Our target was a DNA polymerase beta domain protein region from Cyanophyceae: MNLEEKRAIVKITTQKLKEYLQDLYQDNLDRVILFGSQARGDAKFYSDIDVAIVLKNDFDFDAEIEKTSQFVADLCLDYDVLINRLFMSTGYYHTHQSALTRNLQQEGILL

We started from this 93-residue minibinder: MISLEELLEIINETEKDLEESSLSEKKKEVFSNILEKMKELAKETDRLRYRNRLAKRAKFFRRTIKSVNEEDFEAAKQASYSLVKNIQQILKQ

The site spanned the target's helix from F61 to L77, its strand from L82 to F87, and nearby loops bearing D48 and D80. The binder's fourth helix lay along the helix and strand, while its third helix and the preceding loop faced the aspartates.

Every structure and outcome here was computed, and none rests on a binding measurement. Each candidate carried one swap in the binder and was compared with the reference, the best design up to that point.

## Candidate 1: position 71

Swapping E to Q at position 71 left the score about level. The glutamate had rested against target S98, whereas the glutamine hydrogen-bonded to the backbone of target Q97. The charge seemed dispensable, and the starting design remained the reference.

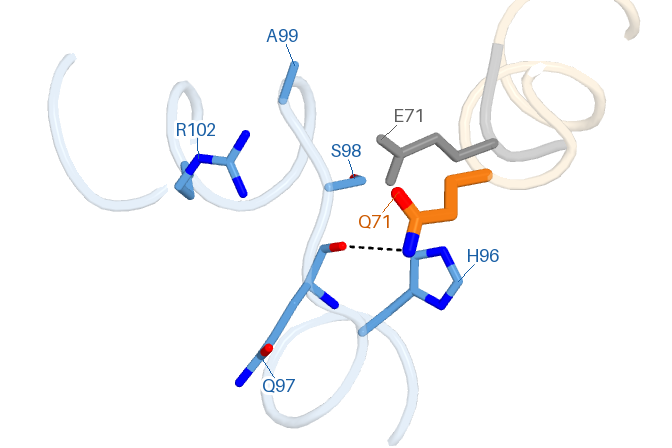
E to Q at binder position 71, with the old side chain gray, the new one orange, and target residues, including Q97 and S98, blue. Only one of the repeated predictions is pictured each time, with dashes for its possible hydrogen bonds; the text follows the consensus of the predictions, so the two can differ.

## Candidate 2: position 89

With Q to L at position 89, the design scored below the reference. Leucine still touched target S69 and A73 but lost the hydrogen bond to Q70. Binder S82 and K85 picked up contacts, apparently too little to compensate.

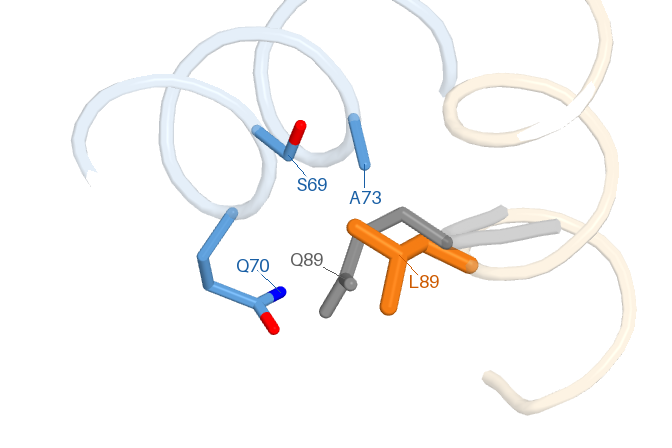
Q to L at position 89, beside target S69, Q70 and A73.

## Candidate 3: position 83

L to Q at position 83 made binding far less likely, by the model. The leucine had only grazed target L82 and N84, and the new complex could not be placed reliably. Such light contacts hardly explain the drop; perhaps leucine supported the binder's own fold.

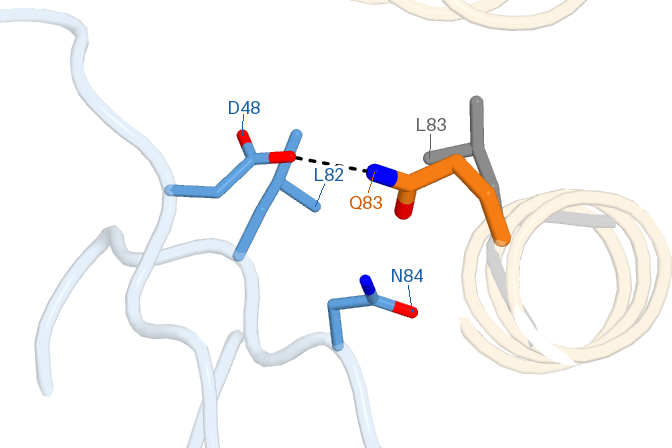
L to Q at position 83, near target D48, L82 and N84.

## Candidate 4: position 89

Q to K at position 89 scored below the reference. The predicted arrangement was too uncertain to read contacts from. Since neither leucine nor lysine matched it, glutamine's neutral amide probably suited target Q70 particularly well.

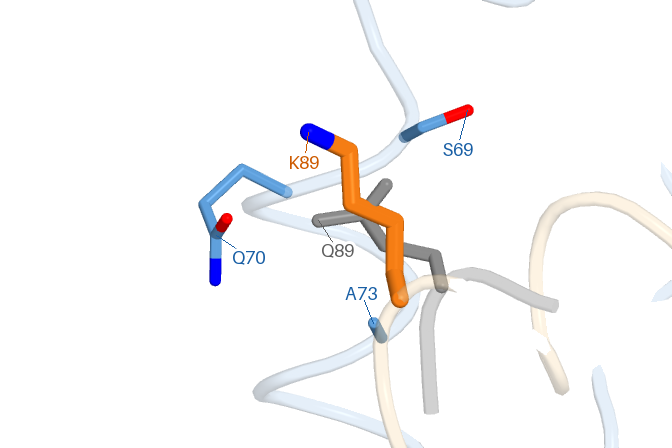
Q to K at position 89, with target S69, Q70 and A73.

## Candidate 5: position 47

R to K at position 47 made little difference to the score. Arginine had formed a salt bridge with target D80, while lysine found no lasting partner. That bridge appeared expendable, but the reference stayed.

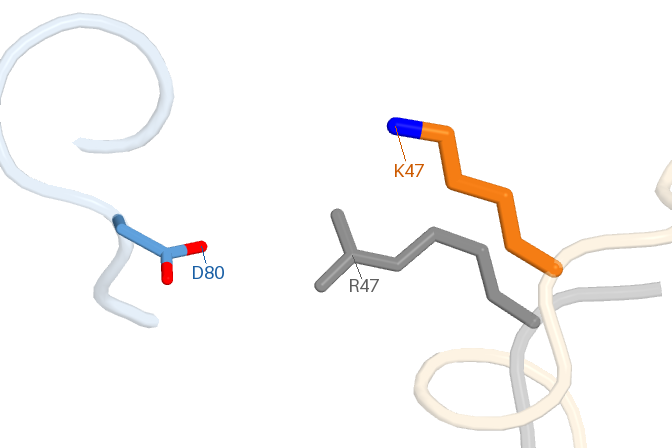
R to K at position 47, near target D80.

## Candidate 6: position 82

After S to M at position 82, the score fell far below the reference. Serine had hydrogen-bonded to the backbone of target R85, and with methionine the model settled on no reliable complex. A long side chain lacking a hydroxyl probably fitted poorly so close to the strand.

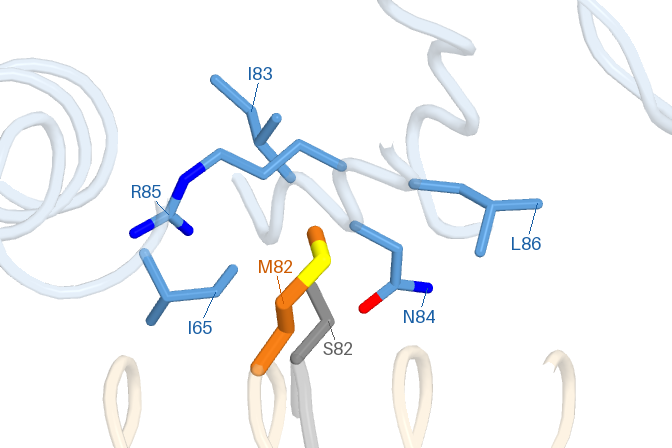
S to M at position 82, beside the target strand from I83 to L86.

## Candidate 7: position 71

E to S at position 71 scored about even with the reference, which stood. Contact shifted from target S98 to H96, suggesting that this loop could accept side chains of different lengths.

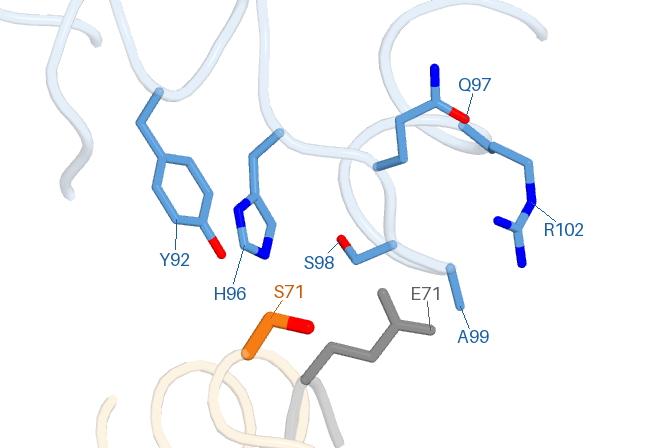
E to S at position 71, near target H96 and S98.

## Candidate 8: position 82

By the model, S to T at position 82 was less likely to bind. Again, the docking was uncertain. Threonine keeps a hydroxyl but adds a methyl branch, so both swaps here pointed to limited room against the target backbone.

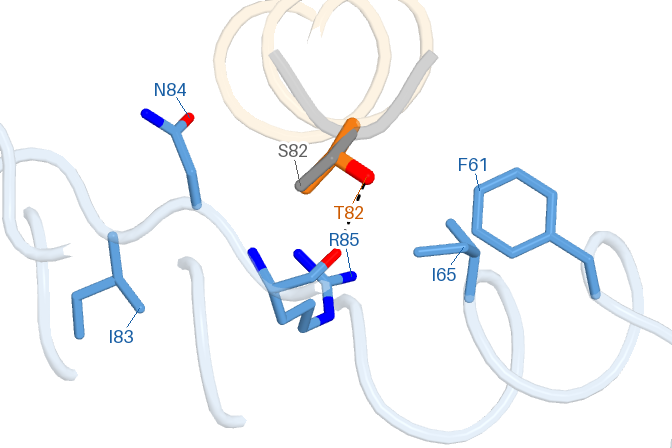
S to T at position 82, beside target I83, N84 and R85.

## Candidate 9: position 79

A to L at position 79 scored above the reference. Alanine had made no lasting contact, whereas leucine reached just far enough to brush target F35, N84 and L86. Elsewhere, binder R57 gained a salt bridge with target D48, and binder E71 eased off target S98. Better hydrophobic filling, the new bridge, or both may have helped. This became the reference.

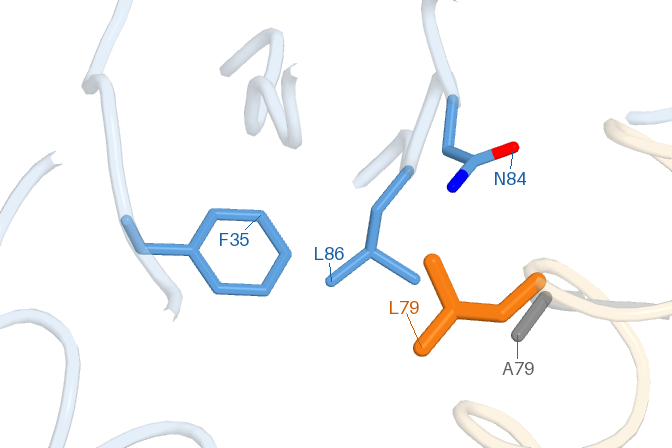
A to L at position 79, facing target F35, N84 and L86.

## Candidate 10: position 71

For E to D at position 71, the score hardly moved. Glutamate now only skimmed the target around H96 and S98; aspartate lay against both and hydrogen-bonded to H96. Closer contact brought no clear benefit, so glutamate stayed.

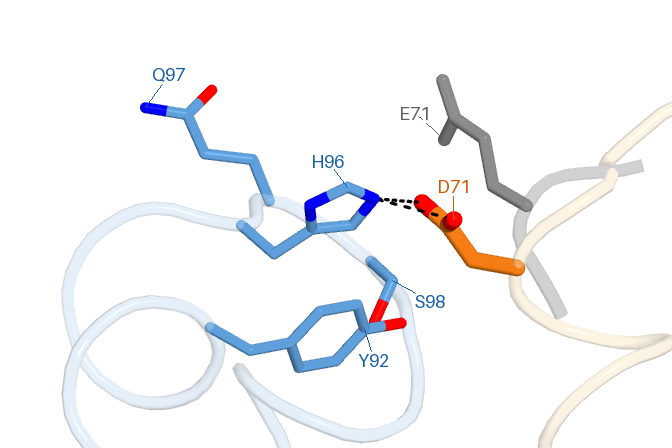
E to D at position 71, with target Y92, H96, Q97 and S98.

## Candidate 11: position 75

A to V at position 75 was more likely to bind, by the model. Alanine had sat against target L100, and valine lightly touched both L86 and L100. Binder E71 gained hydrogen bonds to target Y92 and S98 and contact with L100, while binder S82 lost some packing against target R85. Valine's own contacts were slight, so it may have worked by adjusting how the helix sat. The new reference carried both V75 and L79.

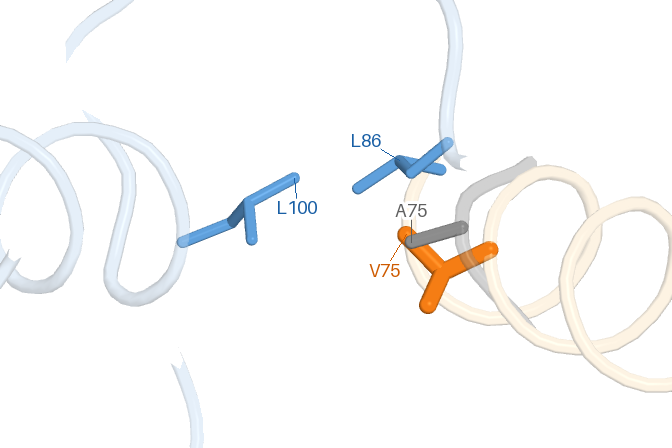
A to V at position 75, facing target L86 and L100.

## Candidate 12: position 57

R to Y at position 57 came in below the reference. The salt bridge to target D48 gave way to a hydrogen bond with target N84. A positive charge probably suited this acidic spot better than a neutral ring.

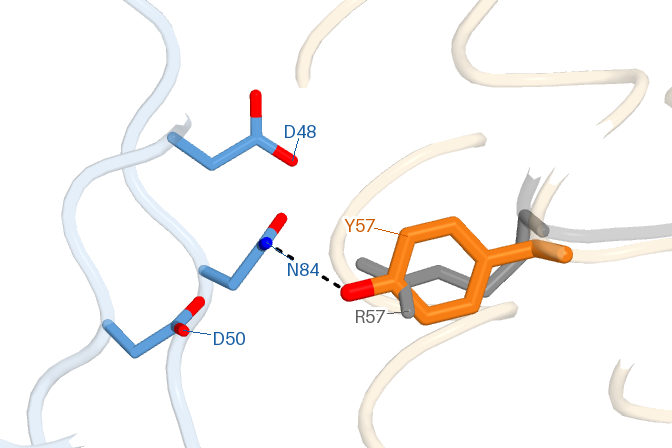
R to Y at position 57, near target D48, D50 and N84.

## Candidate 13: position 77

The model rated K to A at position 77 less likely to bind. Both residues merely grazed target F61, so the cause may have been indirect. Binder R57 lost its bridge to target D48 and binder E71 left target L100, although binder Y81 gained contacts with target D62 and E66.

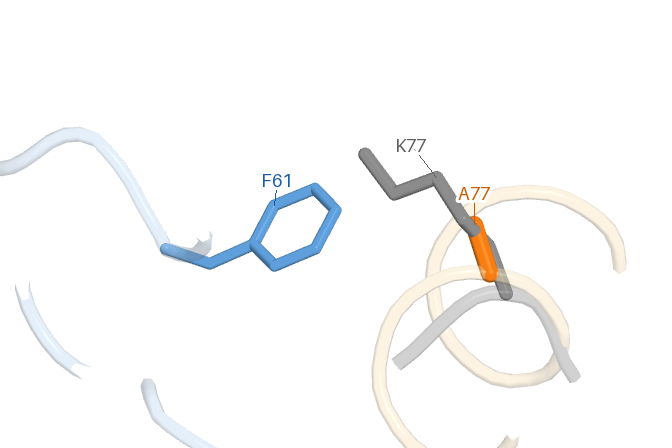
K to A at position 77, near target F61.

## Candidate 14: position 90

I to V at position 90 scored below the reference. One carbon smaller, valine kept target A73 and L77 but no longer reached C76. Among other shifts, binder N86 lost its bond to the target strand and binder R47 its salt bridge, while binder R53 and S82 gained hydrogen bonds. Isoleucine likely filled this hydrophobic patch better.

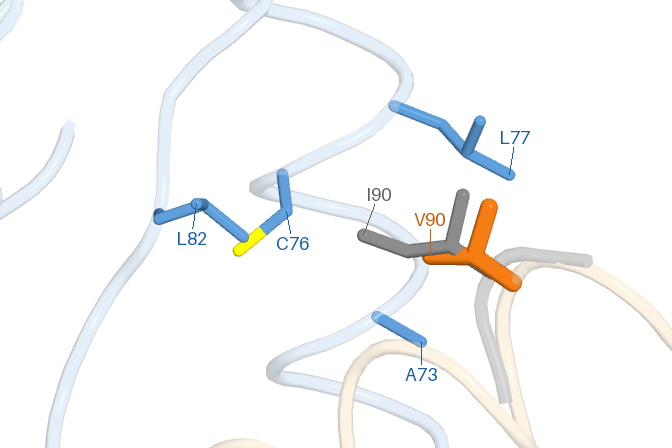
I to V at position 90, against target A73, C76 and L77.

## Candidate 15: position 53

With R to K at position 53, the score held roughly steady. Lysine preserved the salt bridge to target D48 and the packing on D48 and L82. It added a bond to the backbone of target Y46, while binder R49 lost touch with target V81. Either cation seemed adequate, and arginine stayed.

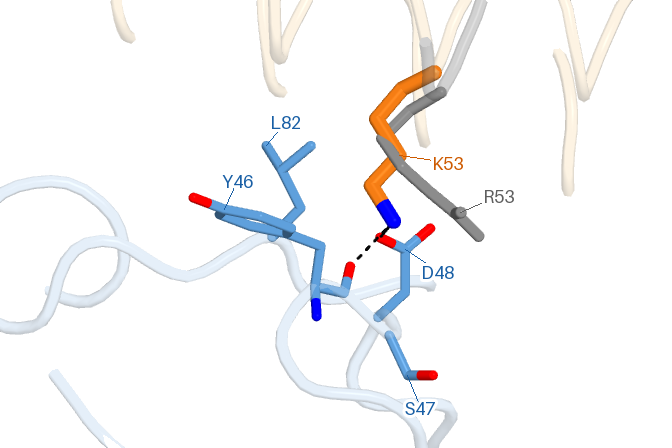
R to K at position 53, with target Y46, D48 and L82.

## Candidate 16: position 81

Y to F at position 81 scored on a par with the reference and was not adopted. Both rings lay against target F61 and I65, suggesting that the hydroxyl contributed little.

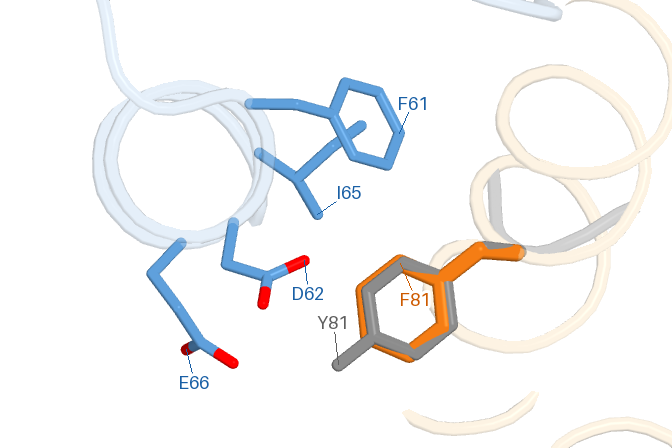
Y to F at position 81, beside target F61 and I65.

## Candidate 17: position 86

N to Q at position 86 left the design less likely to bind, by the model. Glutamine kept the hydrogen bond to the backbone of target I83 and added packing on V72, C76, L82 and I83. Binder R53 also gained a hydrogen bond. These gains did not explain the decline, though a longer polar side chain may have been awkward among hydrophobic neighbours.

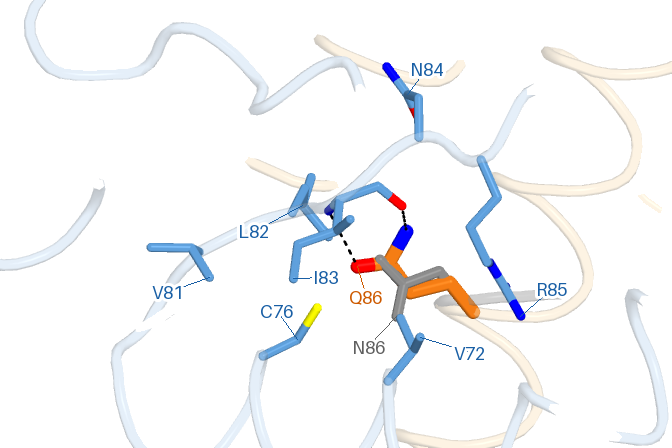
N to Q at position 86, among target V72, C76, L82 and I83.

## What this target wanted

The best design was candidate 11, combining A to L at position 79 with A to V at position 75. It scored far above the start, with a confidently predicted interface.

Its sequence was: MISLEELLEIINETEKDLEESSLSEKKKEVFSNILEKMKELAKETDRLRYRNRLAKRAKFFRRTIKSVNEEDFEVAKQLSYSLVKNIQQILKQ

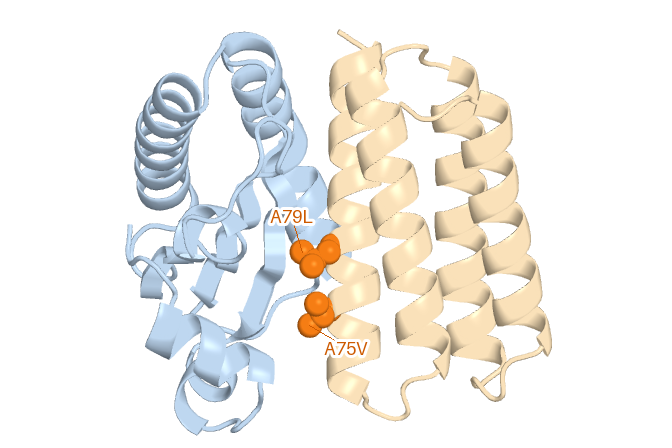
The final complex, with the target pale blue, the binder pale orange, and the changed side chains as orange spheres.

Along the target strand, the predictions favored short polar residues, binder S82 and N86, bonding to the backbone of target R85 and I83. Binder Q78 also bonded to that backbone but was never varied. Nearby, they favored hydrophobic side chains larger than alanine at binder positions 75 and 79.

Against the target helix, the model preferred glutamine at binder position 89 and isoleucine at 90, and accepted either aromatic ring at 81. Target D48 was well served by positive charges at binder positions 53 and 57. Binder position 71 tolerated several polar residues, and 47 accepted lysine.

The predictions argued against enlarging binder residues 82 or 86, shrinking 90, or removing the charge at 57. They also favored keeping binder L83 and K77, however little either touched the target.